# Shaping an antibody against a bacterial DUF2249 protein

Our target is a bacterial DUF2249 domain-containing protein.

Target sequence: MSDSENLDVRQLVPMQRHSTIFSTWQGLAPGKSFVLINDHDPKPLYYQFDAEHTGKFTWDYLESGPETWRVRIGKTANA

Starting antibody Fv, numbered sequentially along each chain: VH: QVQLQESGPGLVKPSETLSLTCAVSGHSIKLLDAWGWIRQPPGRGLEWIGSILLLRLTFTNPSLKSRATISVDTSKNQFSLKLNSVTAADTAVYYCARLELYDLYIEYWGQGTLVTVSS VL: DIQLTQSPSFLSASVGDRVTIICRASQGISKQLAWYQQKPGKAPKLLIYAASYLGSGVPSRFSGSGSGTEFTLTISSLQPEDFATYYCQQGKIDSITFGQGTKVEIK

The predicted pose of the binder on its target:
């Protein structure tokens, strides 16, 4: 919790949001996470992670709208 | 430039299956795409039928009670709609569409094709 | 399902007028709202996405605003080619819905 960084994509133009999210996740060390802050449900992104990185990510809703959506997105720890 | 073209029979008998295909040009269908079908009864508003995301993940309008099936054929660069057990209420102009994957607004619409359900 | 209700359903205006169309959602949708223009006999065309961003090639006289449950499409100076029906749309992944439409006629 205390080592988490917030990534607030509401400040980005929509076109830049998803590349920024993926770059942030790809840069995480195993076992680390960040909190995505978005202005709508990022559920399509969850499905993309599930398709491309099955078992390698974590996804926990911290706030589910209606105005602000917060999701903790992490990289699984290596054993 | 992405272009979308609907094709299929313009007349379908009640209780039969409406089948439409959307040919995609100017873009190769790939994993990070979202595609959809929208219809518009003559003189009426727009109704979302369903979408397919990530080549296989489908969502359909609950009001259609699972009558709609959407699929993708990447080898033909096409996606398709089947709507089972049609009635006169299914008479509409049918649009295929490309959706933006994350915000699910419609970037591009097909030209539309009228399908009439009649005996 | 999130119901979208547009106001007015019909309006008539003169060239040069400022036109405002309202879309109200039955529950909060943050900024996940798009606007489309449809001319008679044609497919709809994207005008606005994410409540306020212009679609490609859309004239700057079109603008969108709003968040939560109330959204506005504004045409700052109506042109003859803006005669059309306008629809709002929300993008919840399992229940995409459209407003009932607003028909704009030029006097």
């Amino acid at each position: 919790m205390s080592d988490s960084e917030n990534l607030d994509v509401r400040q980005l133009v929509p076109m830049q949001r998803h590349s920024t999210i993926f770059s942030t996740w790809q840069g995480l060390a195993p076992g680390k996470s960040f909190v995505l802050i978005n202005d709508h449900d990022p559920k399509p992104l969850y499905y993309q992670f599930d398709a491309e990185h099955t078992g390698k990510f974590t996804w926990d809703y911290l706030e589910s709208g209606p105005e602000t959506w917060r999701v903790r997105i992490g990289k699984t720890a290596n054993a | 430039q992405v272009q979308l073209q609907e094709s299929g029979p313009g007349l379908v008998k009640p209780s039969e299956t409406l089948s439409l295909t959307c040919a995609v040009s100017g873009h190769s269908i790939k994993l990070l795409d979202a595609w959809g079908w929208i219809r518009q009864p003559p003189g009426r508003g727009l109704e979302w039928i369903g979408s397919i995301l990530l080549l296989r993940l489908t969502f359909t309008n609950p009001s259609l009670k699972s009558r709609a099936t959407i699929s993708v054929d990447t080898s033909k660069n096409q996606f398709s709609l089947k709507l089972n057990s049609v009635t006169a209420a299914d008479t509409a102009v049918y649009y295929c569409a490309r959706l933006e994957l994350y915000d699910l607004y419609i970037e591009y619409w097909g030209q539309g094709t009228l399908v009439t359900v009649s005996s | 399902d999130i119901q979208l209700t547009q106001s007015p359903s019909f309006l008539s205006a003169s060239v040069g007028d400022r036109v405002t169309i309202i879309c109200r959602a039955s529950q909060g949708i943050s900024k996940q709202l798009a606007w489309y223009q449809q001319k008679p006999g044609k497919a709809p065309k994207l005008l606005i996405y994410a409540a306020s961003y212009l679609g490609s090639g859309v004239p700057s006289r079109f603008s969108g605003s709003g968040s939560g449950t109330e959204f506005t499409l504004t045409i700052s100076s109506l042109q003859p080619e803006d005669f059309a029906t306008y629809y709002c749309q929300q993008g919840k992944i399992d229940s995409i819905t459209f407003g009932q439409g607003t028909k704009v006629e030029i006097k």

Every structure and every change in binding we discuss is a prediction, not a measurement.

## 1. Heavy L31F

We begin with heavy L31F, in CDR-H1, and the model finds it about as likely to bind as the starting design. Leucine rests against target E52, and phenylalanine also reaches target A51 on the same helix. That extra reach brings no evident benefit, so the starting design remains our best so far, the incumbent.

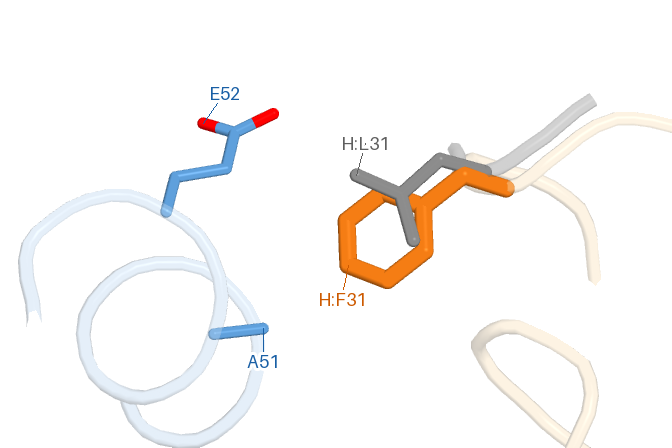
Heavy L31F beside target A51 and E52, with the old side chain gray, the new one orange and target residues blue. In every panel, a dashed line is a polar contact in that particular model; the text goes by what most predictions agree on, which may be fewer bonds.

## 2. Heavy L101F

Heavy L101F, in CDR-H3, makes the antibody more likely to bind, by the model. Leucine only grazes target P44 and Q48, whereas phenylalanine settles against both, and heavy L54 picks up target A51. The broad ring probably fills space that leucine leaves open along this helix. This design becomes the incumbent.

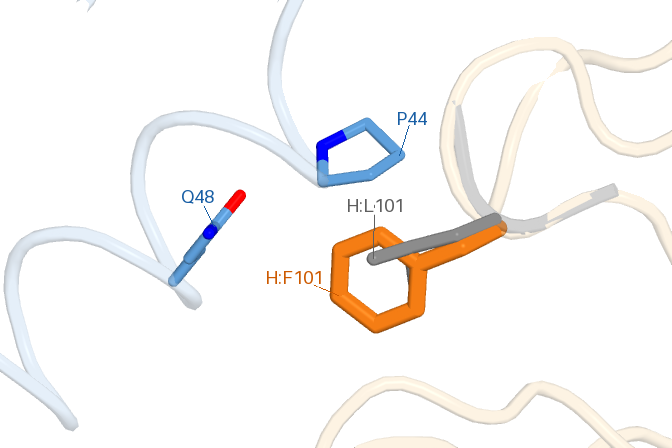
Heavy L101F with target P44 and Q48.

## 3. Heavy Y102K

Next door, heavy Y102K leaves the design far less likely to bind in the model. Tyrosine lies against target H18, L45 and Q48 and hydrogen-bonds to Q48. With lysine there is no reliable binding pose to inspect, but a flexible, charged chain is plausibly a poor substitute for a ring between two target helices. We keep tyrosine.

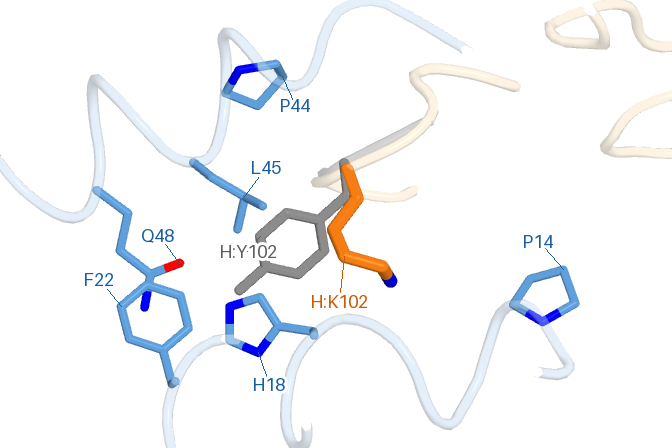
Heavy Y102K among target H18, P44, L45 and Q48.

## 4. Light S30Y

With light S30Y, in CDR-L1, the model rates binding less likely. Serine touches target D39 and E67 and hydrogen-bonds to their backbones. Tyrosine retains only the contact with D39, which suggests that a bulky ring cannot nestle against these target loops. The incumbent stands.

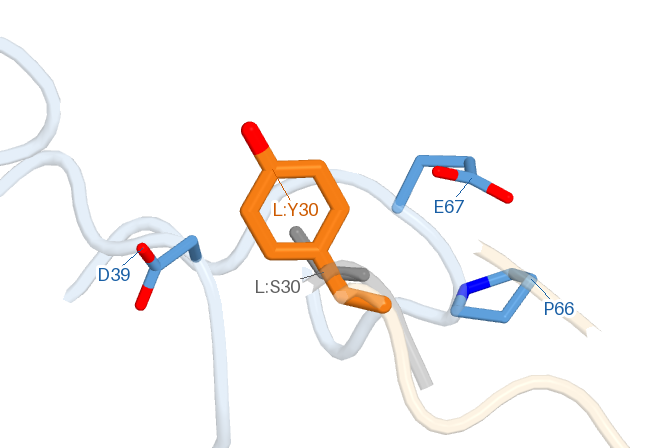
Light S30Y near target D39, P66 and E67.

## 5. Light I93M

Swapping in CDR-L3, we try light I93M, and the predicted likelihood of binding hardly moves. Both side chains lean on target K43, P44 and Y47. This patch seems content with either a branched or a flexible hydrophobic group, and isoleucine stays.

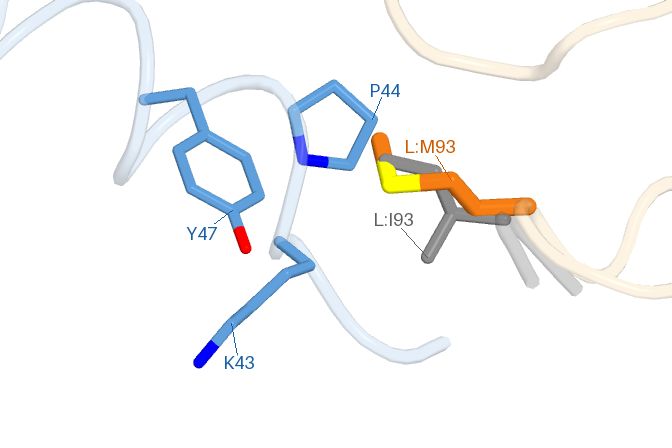
Light I93M with target K43, P44 and Y47.

## 6. Heavy L54H

Heavy L54H, in CDR-H2, is far less likely to bind, according to the model. Leucine sits against target Y47 and A51. Histidine keeps Y47, trades A51 for target Q48 and hydrogen-bonds to the Q48 backbone, while heavy Y102 stops packing against Q48. A new hydrogen bond, then, is no guarantee of progress. A polar ring may simply fit this largely nonpolar spot poorly, and we retain leucine.

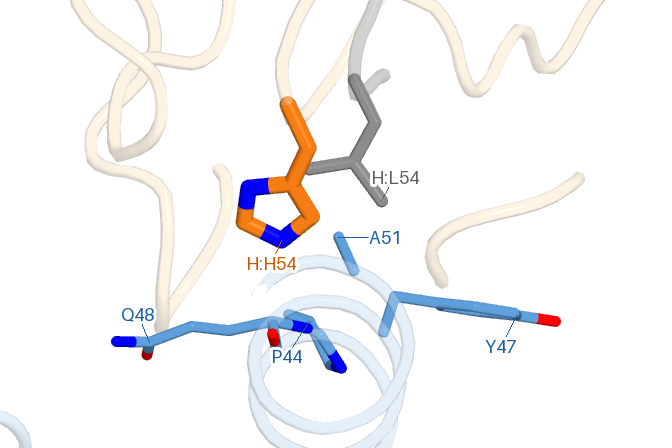
Heavy L54H alongside target Y47, Q48 and A51.

## 7. Heavy L53D

For the neighboring swap, heavy L53D, the model makes binding far less likely. Leucine merely brushes target P44, and the aspartate variant has no dependable pose. So light a contact does not explain so large a loss. Perhaps leucine supports the shape of CDR-H2, or perhaps a charge is costly in this sheltered setting. The swap is dropped.

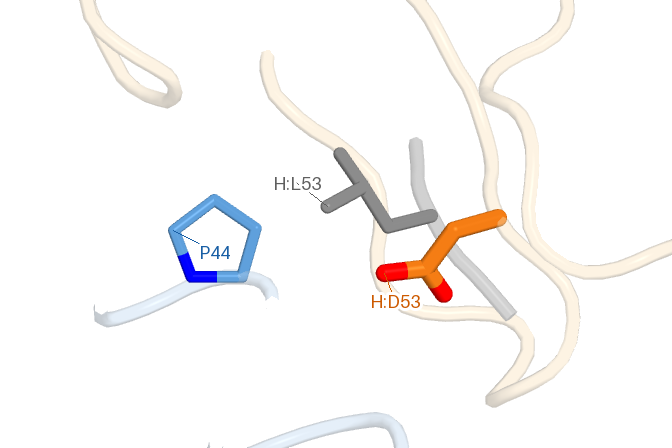
Heavy L53D near target P44.

## 8. Heavy Y102A

We return to CDR-H3 with heavy Y102A, which the model judges far less likely to bind. The tyrosine's packing against target H18, L45 and Q48 disappears along with its hydrogen bond, and alanine just skims target H40 and P44. Elsewhere, heavy L54 reaches target Q48 and light S30 forms a backbone hydrogen bond with target P66, without making up the loss. Since alanine carries no charge, the missing ring looks like a problem in itself. Tyrosine remains.

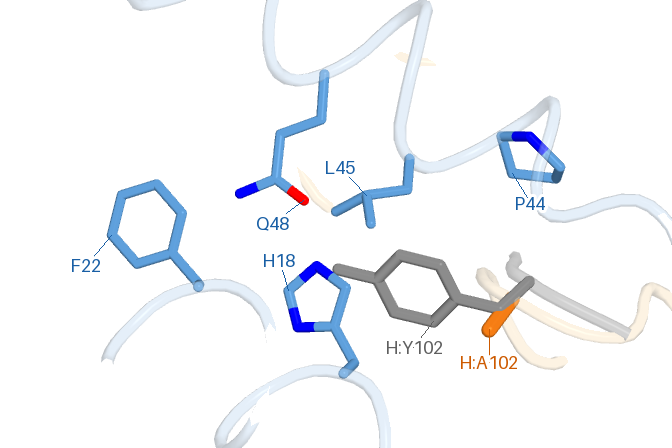
Heavy Y102A among target H18, P44, L45 and Q48.

## 9. Heavy L57A

Binding becomes less likely, by the model, when we make heavy L57A in CDR-H2. Leucine lies against target Y47, while alanine has no lasting contact with the target. A methyl group is apparently too short to cover that aromatic side chain, so the incumbent is unchanged.

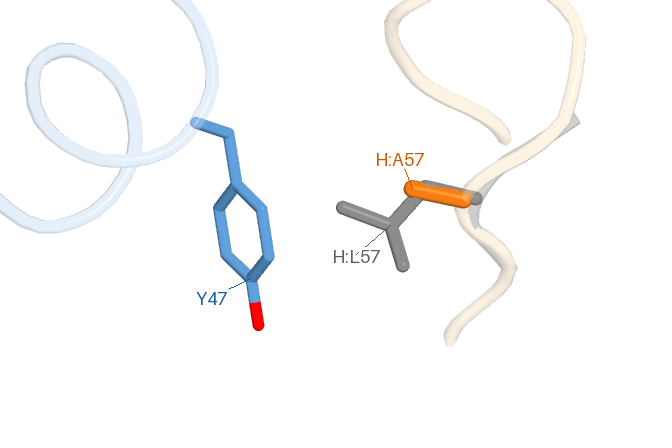
Heavy L57A beside target Y47.

## 10. Heavy L104D

Heavy L104D, in CDR-H3, comes out of the model less likely to bind. Leucine rests on target P44, and aspartate holds on to nothing.

The effects spread across the interface. Heavy L53 gains target Y47, light K92 gains target D41, and light D94 forms a salt bridge with target K43. Meanwhile heavy Y102 loses target L45 and light I93 loses target Y47. The lost nonpolar packing seems to outweigh these gains, salt bridge included, and leucine stays.

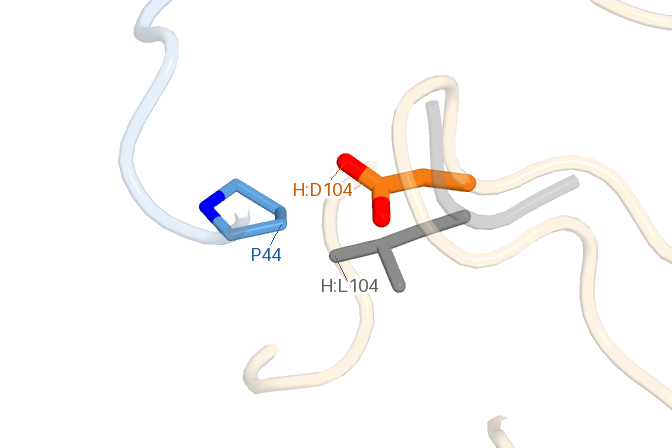
Heavy L104D next to target P44.

## 11. Heavy Y102T

Now we try heavy Y102T. The model considers it less likely to bind, though the drop is smaller than with lysine or alanine. Threonine keeps target H18 and makes a backbone hydrogen bond with target H40, and heavy L54 reaches target Q48. The tyrosine's contacts with target L45 and Q48 are gone, however. Threonine appears to do only part of the ring's job, so we keep the incumbent.

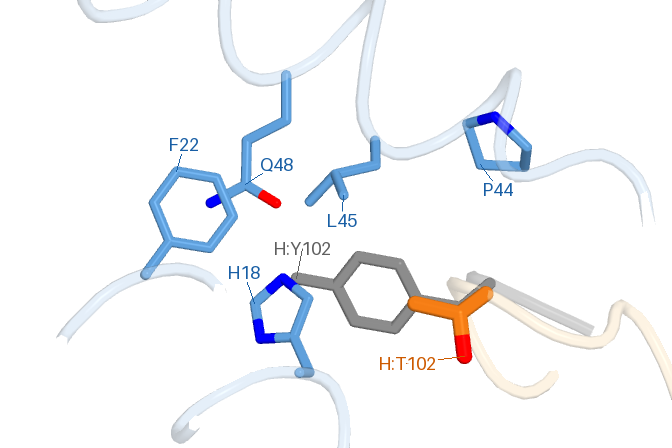
Heavy Y102T among target H18, P44, L45 and Q48.

## 12. Heavy F59Q

In CDR-H2, heavy F59Q lowers the modelled likelihood of binding. Phenylalanine presses against target Y47, but glutamine finds no stable partner. As at heavy position 57, Y47 seems to favor a substantial hydrophobic neighbor. Phenylalanine is retained.

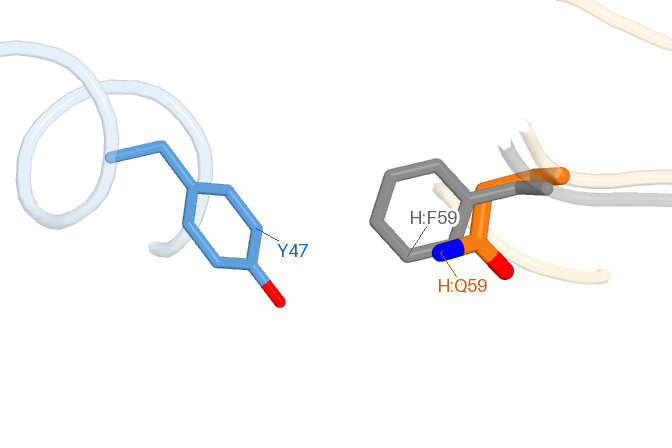
Heavy F59Q beside target Y47.

## 13. Heavy D103Y

Heavy D103Y, in CDR-H3, gives a design that the model finds more likely to bind. Aspartate offers a hydrogen bond to target H40. Tyrosine instead lies against target D39 and H40 and hydrogen-bonds to target R17 and D39. It probably suits this polar surface by combining a ring with a hydroxyl, and it may help to remove a negative charge near D39.

Other residues adjust too. Heavy Y102 gives up its packing and hydrogen bond with target Q48, gaining contact with target I21 and a hydrogen bond to target N38. Heavy L54 trades target A51 for Q48. Some of the benefit may come from this rearrangement. We have a new incumbent.

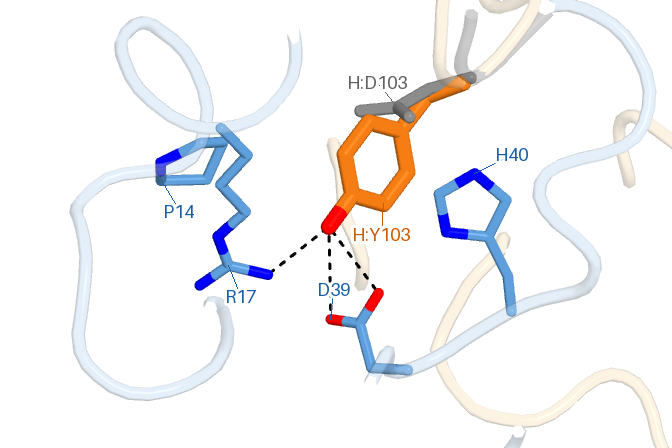
Heavy D103Y with target R17, D39 and H40.

## 14. Light S30G

Back in CDR-L1, light S30G is far more likely to bind, by the model. In the incumbent, serine now touches target H40 and E67 and hydrogen-bonds to target W69 and the backbone of target P66. Glycine keeps only the backbone-to-backbone hydrogen bond with P66. Nearby, light S67 exchanges its hydrogen bond to target E67 for packing against it.

The contacts alone do not explain this gain. Glycine may relieve crowding or permit a more comfortable backbone shape, which would also fit the setback with tyrosine here. This design takes over as the incumbent.

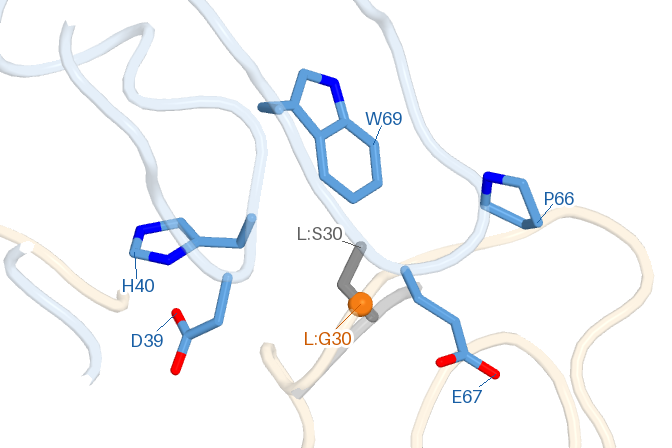
Light S30G among target H40, P66, E67 and W69.

## 15. Heavy L57I

After heavy L57I, in CDR-H2, the model sees binding as about equally likely. Isoleucine meets target Y47 just as leucine does. Set beside the alanine result, this suggests that hydrophobic bulk matters more here than where the side chain branches. We stay with leucine.

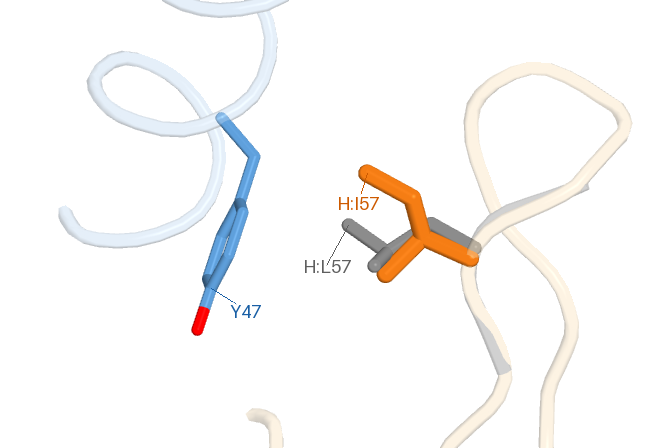
Heavy L57I beside target Y47.

## 16. Heavy L32P

Heavy L32P, in CDR-H1, leaves the predicted chance of binding much as it was. Proline preserves leucine's contact with target Q48, although heavy L31 slips away from target E52. The loop seems to tolerate the rigid residue, and the E52 contact looks dispensable. The incumbent holds.

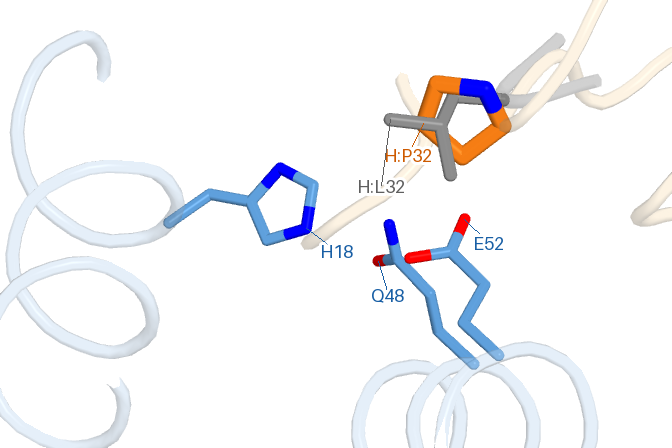
Heavy L32P near target H18, Q48 and E52.

## 17. Heavy R56N

The model finds heavy R56N, in CDR-H2, neither more nor less likely to bind to any clear degree. Arginine makes only a glancing contact with target A51, and asparagine makes none that persists. This position probably lies at the fringe, where its charge contributes little. Arginine stays.

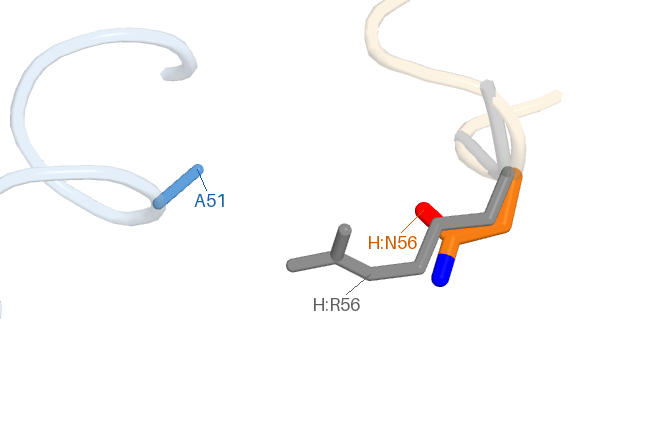
Heavy R56N near target A51.

## 18. Heavy L31N

With heavy L31N, in CDR-H1, the design is about as likely to bind as the incumbent, by the model. Leucine's packing against target E52 gives way to a hydrogen bond with the same residue. Leucine, phenylalanine and asparagine all fare alike here, perhaps because water competes for contacts at this edge. We keep leucine.

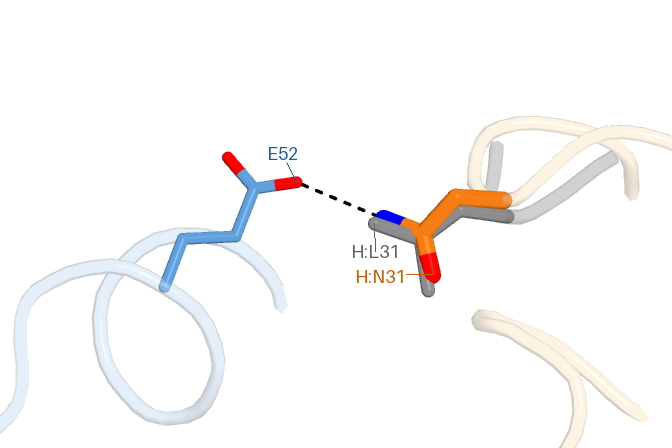
Heavy L31N beside target E52.

## What this target wants

The best design overall comes from step 14 and carries heavy L101F, heavy D103Y and light S30G. By the model, it is far more likely to bind than the starting antibody, and its interface is predicted with confidence.

Final sequence: VH: QVQLQESGPGLVKPSETLSLTCAVSGHSIKLLDAWGWIRQPPGRGLEWIGSILLLRLTFTNPSLKSRATISVDTSKNQFSLKLNSVTAADTAVYYCARLEFYYLYIEYWGQGTLVTVSS VL: DIQLTQSPSFLSASVGDRVTIICRASQGIGKQLAWYQQKPGKAPKLLIYAASYLGSGVPSRFSGSGSGTEFTLTISSLQPEDFATYYCQQGKIDSITFGQGTKVEIK

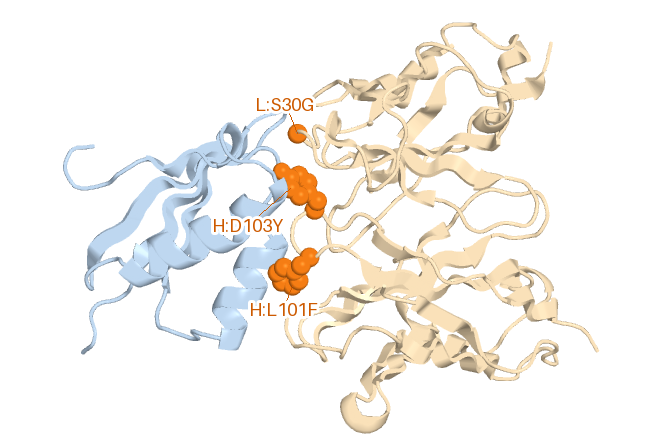
The whole final complex, with the target pale blue, the antibody pale orange and the side chains that differ from the start as orange spheres.

The predictions favor a run of aromatic residues in CDR-H3. Heavy F101 covers target H18, P44 and Q48. Heavy Y102 nests among target H18, I21, N38, H40, P42 and L45, and every replacement tried there is predicted to weaken binding. Heavy Y103 brings both packing and hydrogen bonds to the patch formed by target R17, D39 and H40.

Along the target helix bearing P44 and Y47, the model prefers hydrophobic side chains. Heavy L54, L57 and F59 gather around Y47, heavy L104 rests on P44, and light I93 touches both. Similar hydrophobic residues serve equally well at heavy 57 and light 93.

Against the target loop holding P66 and E67, the predictions favor glycine at light 30, leaving the backbone to make the hydrogen bond. Light Y49 and Y53 also meet target P14, and light K31 and Q32 meet target D39 and H40, but their importance is untested. Heavy 31, 32 and 56 accept the swaps tried without clear gain or loss.

The model argues against charge at heavy 53, 102 and 104, polar replacements at heavy 54 and 59, small side chains at heavy 57 and 102, and bulk at light 30. Above all, it discourages giving up a good hydrophobic fit for an extra hydrogen bond or salt bridge.